The target is a DUF427 domain-containing protein from Rhodospirillaceae.

Target sequence: MSLPNPAPGFLKHSDRSMNYSHSDKTIKVLFNEAILATTKGCIILIEENYSPVIYIPADDIRFEFMEKTQCSTYCPFKGTASYWNIKSDQNFEENAAWSYLDPFDEALIIRGYLAFYPNKVSAINIY

Starting nanobody, numbered sequentially along the chain: QVQLQESGGGLVQPGGSLRLSCAASGFTNNIYAESWVRQAPGEGREWVSGILLSTGYTDYADSVKGRFTIARDNVKNTLYLLMDSLKSDDTAVYYCAKIRRLRTPNTVTVTTSWGQGTQVTVSS

This is the structural model for those sequences.
Amino acid sequence: MSLPNPAPGFLKHSDRSMNYSHSDKTIKVLFNEAILATTKGCIILIEENYSPVIYIPADDIRFEFMEKTQCSTYCPFKGTASYWNIKSDQNFEENAAWSYLDPFDEALIIRGYLAFYPNKVSAINIY
Amino acid sequence: QVQLQESGGGLVQPGGSLRLSCAASGFTNNIYAESWVRQAPGEGREWVSGILLSTGYTDYADSVKGRFTIARDNVKNTLYLLMDSLKSDDTAVYYCAKIRRLRTPNTVTVTTSWGQGTQVTVSS
């Protein structure tokens, strides 16, 4: 049994809302000529005043294109994010994906899933 | 759904004390945090104090620290704000908020229920 690890951000930001939902739609992530990921197991995060974020299971990502970096950021609603570069042939994008490897309780559903910045990949297609 | 009703507000002189209550009815499980938020005329909402139910951790805005105490009666499911050494700057409508975390097999949702508010007026 793990100890409670509630997100501290909701205490001071009582008007903040969040929804994480599993989706069975097919997601493909493209970076130039490479397919970085294909999944039917994504989780969609909806937060008030933010664009939806698609979180992809790590098992559905081709990590031969991914290089973990030392960059991290803190979110009081989710935890500390780790980052990855994308590299394929002669193309490179720095800190183009993030993941919460040890999130707060509210975000456990996305533990170890990766999200991509849409402007650092060629496309995130939804079928 | 949960319904929240604050009470205990009123007119008080500077240096006085009040105890605000927030009674909850309806479906109240999955609440993991509770807070008091106030709004003075013409201003935005200001967070006053909060409590995390799982750990008992409490925190306070600097403007009220040492003067206000947040407390909870788990049997009555009632949240309190004990206000001492009241100042004119404390004049506001005080709202309680209860933050819920709802899980289903396919979703996690965090939402907040708000009360209707109770007026506190501190006049010299």
């Amino acid at each position: 049994m793990s100890l409670p690890n509630p997100a501290p951000g909701f205490l001071k930001h009582s008007d903040r809302s969040m929804n994480y939902s599993h989706s069975d739609k097919t997601i493909k992530v493209l970076f130039n000529e490479a397919i970085l990921a294909t999944t039917k197991g994504c989780i969609i995060l909806i937060e008030e005043n933010y664009s939806p974020v698609i979180y992809i299971p790590a098992d559905d990502i081709r990590f031969e294109f991914m290089e973990k970096t030392q960059c991290s950021t803190y979110c009081p609603f989710k935890g500390t994010a780790s980052y990855w570069n994308i590299k394929s042939d002669q193309n490179f994008e720095e800190n183009a994906a993030w993941s919460y490897l040890d999130p707060f309780d509210e975000a456990l559903i996305i533990r170890g899933y990766l999200a991509f910045y849409p402007n650092k990949v060629s496309a995130i297609n939804i079928y | 759904q949960v319904q929240l009703q604050e009470s205990g507000g009123g007119l008080v002189q500077p240096g006085g004390s009040l105890r605000l209550s927030c009674a909850a009815s309806g479906f109240t499980n999955n609440i993991y945090a509770e807070s008091w938020v106030r709004q003075a005329p013409g201003e935005g909402r200001e967070w006053v104090s909060g409590i995390l139910l799982s750990t008992g951790y409490t925190d306070y805005a600097d403007s009220v620290k040492g003067r206000f105490t947040i407390a909870r009666d788990n049997v009555k499911n009632t949240l309190y704000l004990l206000m001492d050494s009241l100042k004119s700057d404390d004049t506001a409508v005080y709202y309680c908020a209860k933050i819920r975390r709802l899980r289903t097999p396919n979703t996690v949702t965090v939402t907040t229920s708000w009360g209707q508010g109770t007026q506190v007026t501190v006049s010299s």

All structures and binding outcomes described here are computed, not measured.

Step 1. The predicted effect of T112V on affinity is strongly detrimental. In the starting design, which is the first template, CDR3 residue Thr112 rests against target Ser14 and hydrogen-bonds to its backbone. The variant cannot be placed reliably on the target. Valine is similar in shape but has no hydroxyl, which suggests that the hydrogen bond matters. The edit is dropped.

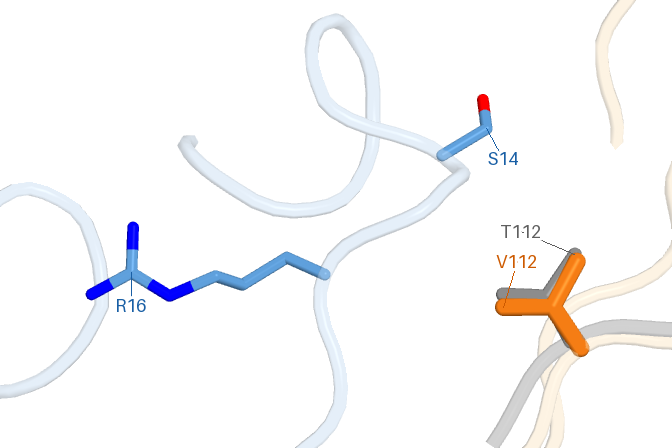
T112V laid onto the earlier design's pose, with the old side chain gray, the new one orange, and target Ser14 and Arg16 blue. Throughout, dashed lines are the polar contacts of just the one model drawn; the description keeps to bonds found in a majority of the models.

Step 2. There is reason to expect that T107S/V110I makes binding much stronger. Both CDR3 positions keep their partners: residue 107 touches target Ser21, while residue 110 lies against target Phe10 and Glu106 and pairs with the Met18 backbone. Elsewhere, binder Tyr32 and Arg103 lose hydrogen bonds. The larger isoleucine may fill the space by Phe10 better, but neither edit is tested alone. This variant becomes the template.

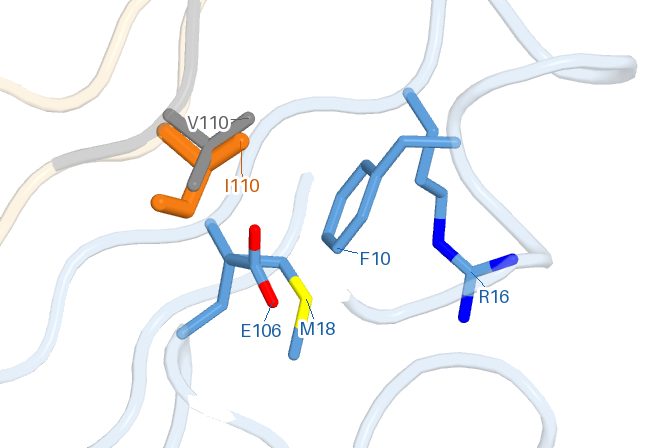
V110I with target Phe10, Arg16, Met18 and Glu106.

Step 3. Assessed for binding, the T55I variant is predicted to hold the target more strongly than the template does. Thr55 in CDR2 has no persistent contact, whereas isoleucine reaches target Pro6. A nonpolar side chain against the proline ring plausibly accounts for the gain, and the edit is carried forward.

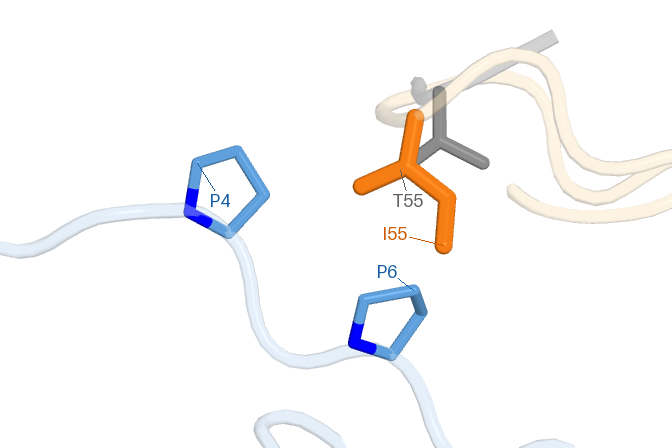
T55I with target Pro4 and Pro6.

Step 4. Incorporating Y32V is expected to boost affinity. At this CDR1 position, valine keeps tyrosine's contacts with target Phe10 and Glu106 but gives up Pro6. Binder Ala33 now meets target Phe10, and binder Ile55 reaches target Pro4. Binder Arg101 exchanges its salt bridge to target Glu106 for a hydrogen bond to the Asp105 backbone, while binder Leu52 and Asp59 lose their links to target Pro6 and Lys12, respectively. The smaller side chain may let its neighbors settle closer around Phe10. The edit joins the template.

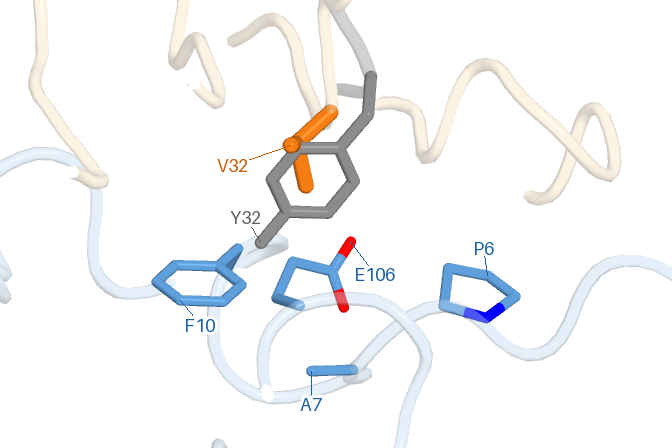
Y32V with target Pro6, Ala7, Phe10 and Glu106.

Step 5. The V32Y/L52F variant is predicted to show weaker binding than the template. Phe52 in CDR2 adds target Pro6 and Pro8 to leucine's contact with Leu11, and binder Tyr32 hydrogen-bonds to target Glu106. However, binder residues 32, 33 and 99 all come away from target Phe10, which may outweigh those additions. Neither edit is kept.

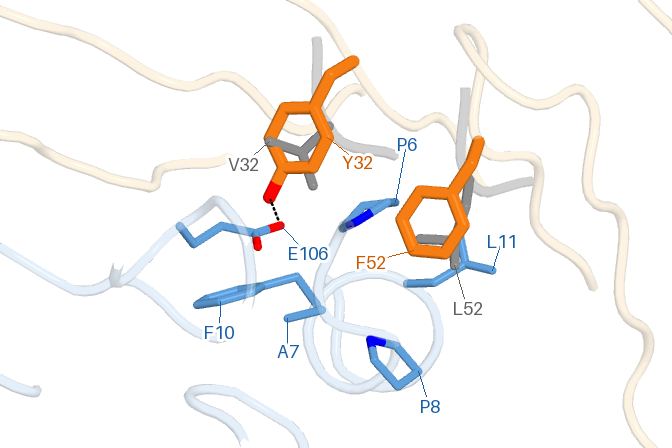
V32Y/L52F with target Pro6, Ala7, Pro8, Phe10, Leu11 and Glu106.

Step 6. Introduced into the binder, S54V/S107M lowers the predicted affinity. Val54 in CDR2 touches target Pro4 as serine did, but its neighbor Ile55 loses that proline. In CDR3, Met107 lies against target Asn19 instead of Ser21. Either shift could be responsible, and the template stands.

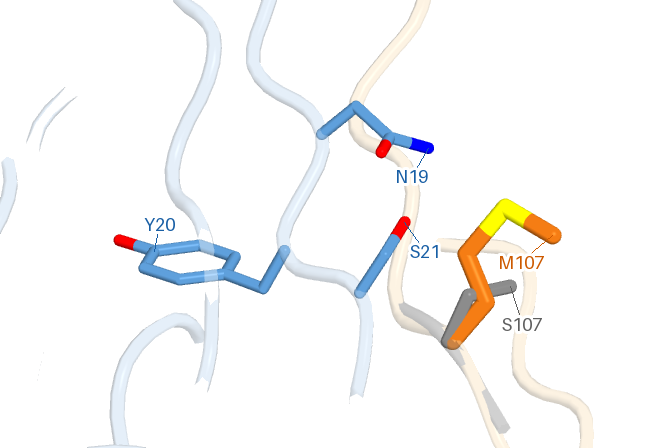
S107M with target Asn19, Tyr20 and Ser21.

Step 7. The computed effect of V32N/V108L on affinity is detrimental. Leu108 in CDR3 preserves valine's backbone pairing with target Tyr20 and its packing against Tyr20 and Ile109. Binder Asn32 hydrogen-bonds to target Glu106 but no longer packs against it or Phe10. A polar amide may suit the aromatic ring poorly, although a cost from leucine cannot be excluded. The pair is set aside.

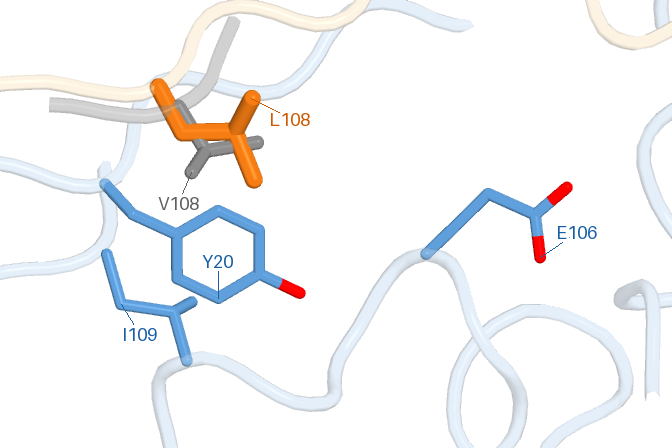
V108L with target Tyr20, Glu106 and Ile109.

Step 8. S35L/I110T can be expected to make binding much weaker. Leu35 in CDR1 touches target Leu11 and Ser14 but cannot make serine's hydrogen bond to Ser14. Binder Thr110 keeps the target Phe10 contact and Met18 backbone pairing, and gains a hydrogen bond with Ser17, yet stops packing against Met18 and Glu106. Each edit removes a potentially useful interaction, and neither is retained.

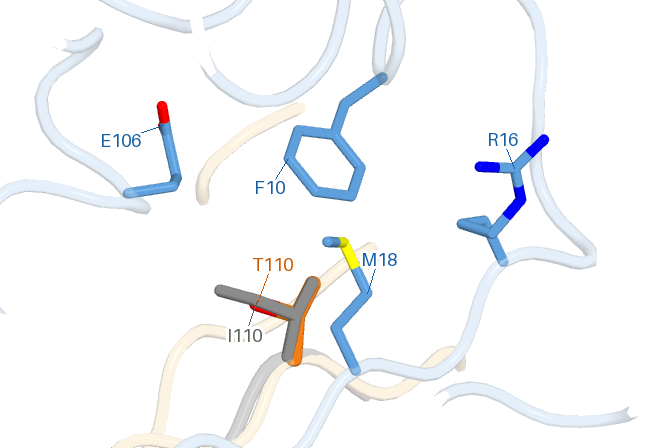
I110T with target Phe10, Arg16, Met18 and Glu106.

Step 9. When binding is modelled for I55V, the variant binds about as strongly as the template. Valine covers target Pro4 and Pro6 as isoleucine does, so the shorter branched side chain appears sufficient for this nonpolar patch. The template keeps Ile55.

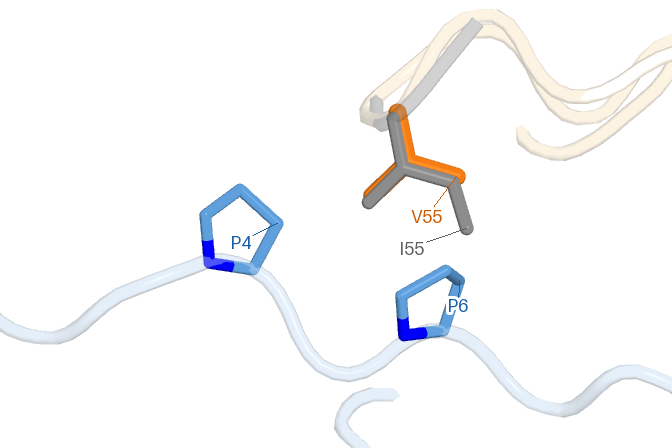
I55V with target Pro4 and Pro6.

Step 10. Incorporating L102V is not expected to alter affinity appreciably. Neither leucine nor valine makes lasting contact with the target from this CDR3 position, which fits the neutral outcome. The edit is not adopted.

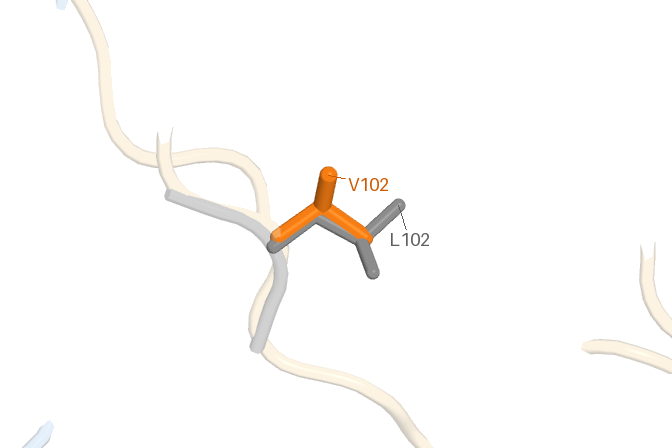
L102V, with no target residue near enough to draw.

Step 11. The L53P variant is expected to bind on a par with the template. This CDR2 residue has no stable target partner before or after the edit, and the loop seems to tolerate proline's restricted backbone. The template retains Leu53.

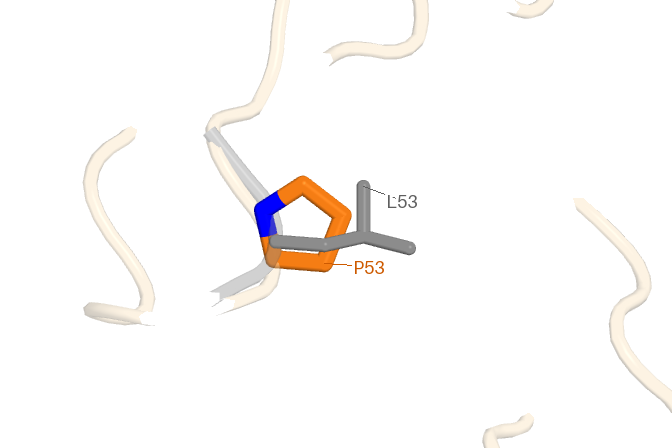
L53P, with no target residue near enough to draw.

Step 12. Introduced together, I55S/N106D compromises the modelled affinity. Binder Ser55 only grazes target Pro6, where isoleucine covered both Pro4 and Pro6. Asp106 in CDR3 maintains the backbone hydrogen bond with target His22. Lost nonpolar packing is the likelier cause, in line with step 3, though the new charge may also contribute. Both edits are discarded.

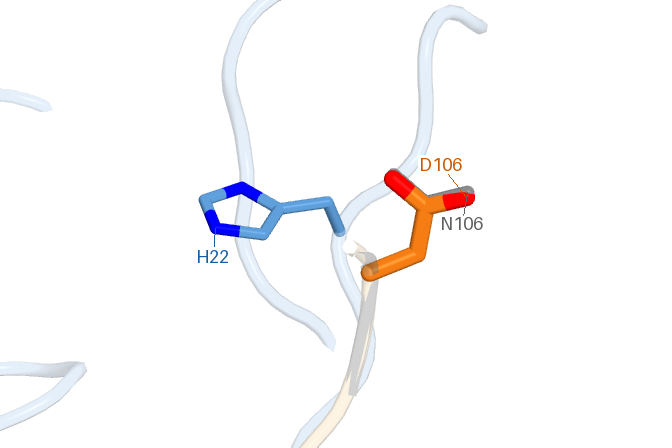
N106D with target His22.

Step 13. For N106L, essentially no effect on affinity is expected. Leucine keeps the backbone pairing with target His22 and also leans against that residue, without evident benefit. This position seems to contribute chiefly through its main chain, and Asn106 stays in the template.

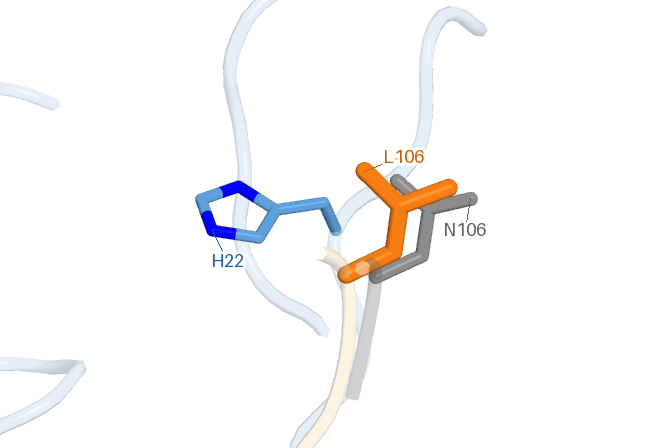
N106L with target His22.

Step 14. There are grounds to expect that V32Y/T109S weakens binding. Ser109 in CDR3 preserves threonine's hydrogen bond to target Asn19. Binder Tyr32 regains target Pro6, and the salt bridges to target Lys12 and Glu106 return, but binder Ala33 and Val108 stop packing against target Phe10 and Tyr20, respectively. This largely reverses step 4, pointing to tyrosine without clearing serine. The template is unchanged.

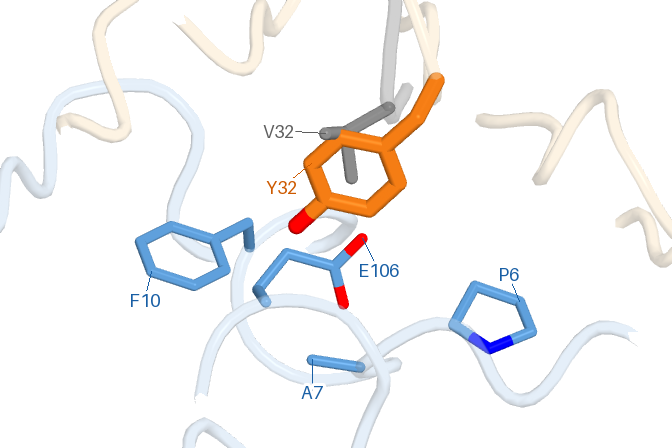
V32Y with target Pro6, Ala7, Phe10 and Glu106.

Step 15. Assessed against the target, the I110S variant is predicted to bind far less strongly than the template. Serine still touches target Phe10 and pairs with the Met18 backbone, but packing against Met18 and Glu106 disappears, as does that of binder Val108 against target Tyr20. This single edit suggests that the site needs nonpolar bulk, consistent with steps 2 and 8. The binder keeps Ile110.

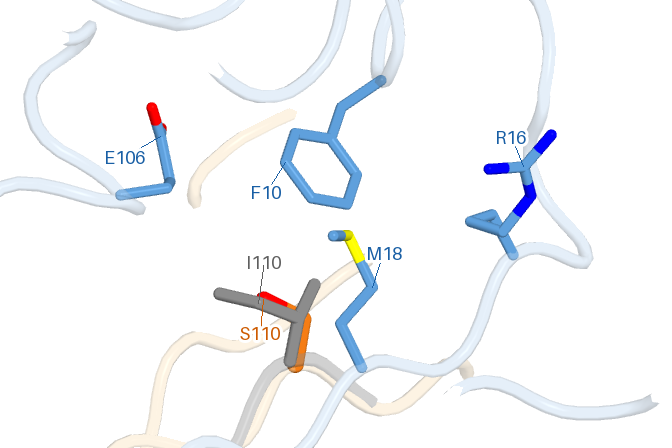
I110S with target Phe10, Arg16, Met18 and Glu106.

Step 16. Incorporating S35W is predicted to reduce affinity sharply. Binder Ser35 hydrogen-bonds to target Ser14, and with tryptophan in its place no dependable bound arrangement emerges. The hydroxyl is gone, and the large indole probably has too little room. The edit is rejected.

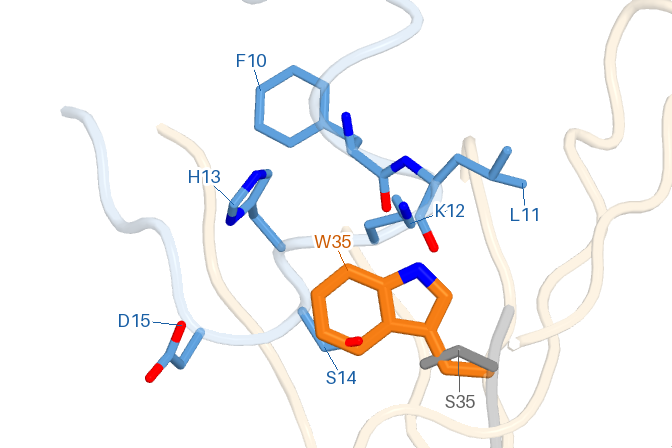
S35W laid onto the earlier design's pose, with target Phe10, Leu11, Lys12, His13, Ser14 and Asp15.

Step 17. The I51W variant is predicted to roughly match the template in binding. Both isoleucine and tryptophan merely brush target Leu11 from this CDR2 position, so the added bulk probably lies outside the interface. The template keeps Ile51.

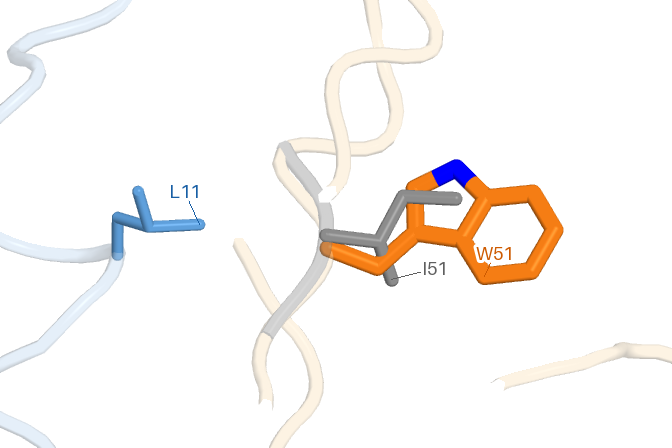
I51W with target Leu11.

Step 18. Introduced into the binder, G50V/I55Y severely compromises the predicted affinity. In the template's CDR2, Gly50 lies just within reach of target Leu11, and Ile55 covers target Pro4 and Pro6. The variant's placement is too uncertain for contacts to explain the result. Crowding by either larger side chain is possible, and neither edit is kept.

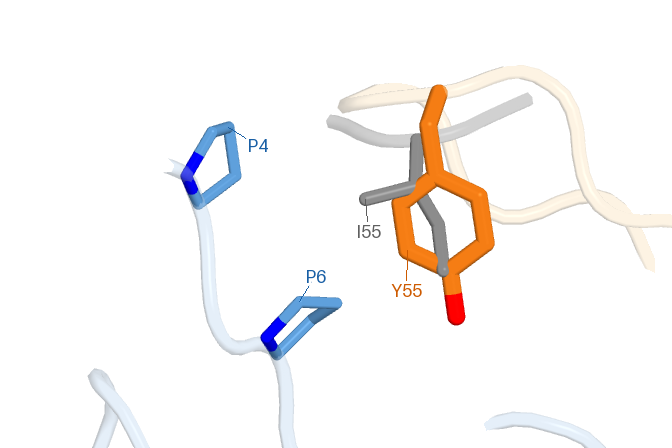
I55Y laid onto the earlier design's pose, with target Pro4 and Pro6.

The best design overall is the template reached in step 4, carrying Y32V/T55I/T107S/V110I. Its interface is modelled with confidence, and it is predicted to bind far better than the starting nanobody.

Final sequence: QVQLQESGGGLVQPGGSLRLSCAASGFTNNIVAESWVRQAPGEGREWVSGILLSIGYTDYADSVKGRFTIARDNVKNTLYLLMDSLKSDDTAVYYCAKIRRLRTPNSVTITTSWGQGTQVTVSS

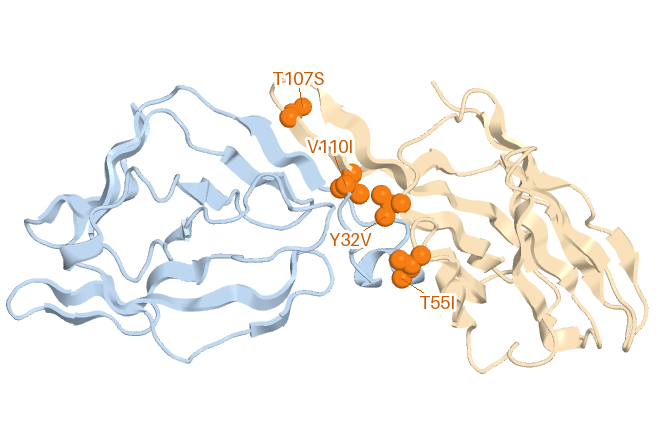
The whole final complex, with the target pale blue, the binder pale orange and the side chains that differ from the start as orange spheres.

The predictions favor a binder whose CDR3 runs alongside the target's strand, with binder residues 106, 108 and 110 pairing through the backbone with target His22, Tyr20 and Met18. They also favor aliphatic side chains around target Phe10: isoleucine at binder position 110, and valine rather than tyrosine at 32. Isoleucine or valine at binder position 55 suits target Pro4 and Pro6, while binder Trp47, Leu52 and Tyr57 engage target Leu11. Near target Ser14, the preference is for the small hydroxyl-bearing side chains of binder Ser35 and Thr112.

The changes to avoid in the binder are a small polar residue at 110, bulk at 35 and loss of the hydroxyl at 112. Paired edits also cast doubt on asparagine at 32, serine or tyrosine at 55, and enlarging Gly50. The substitutions tried at 51, 53 and 102 make little difference. Additional salt bridges or hydrogen bonds do not by themselves ensure stronger predicted binding, particularly when packing around target Phe10 is lost.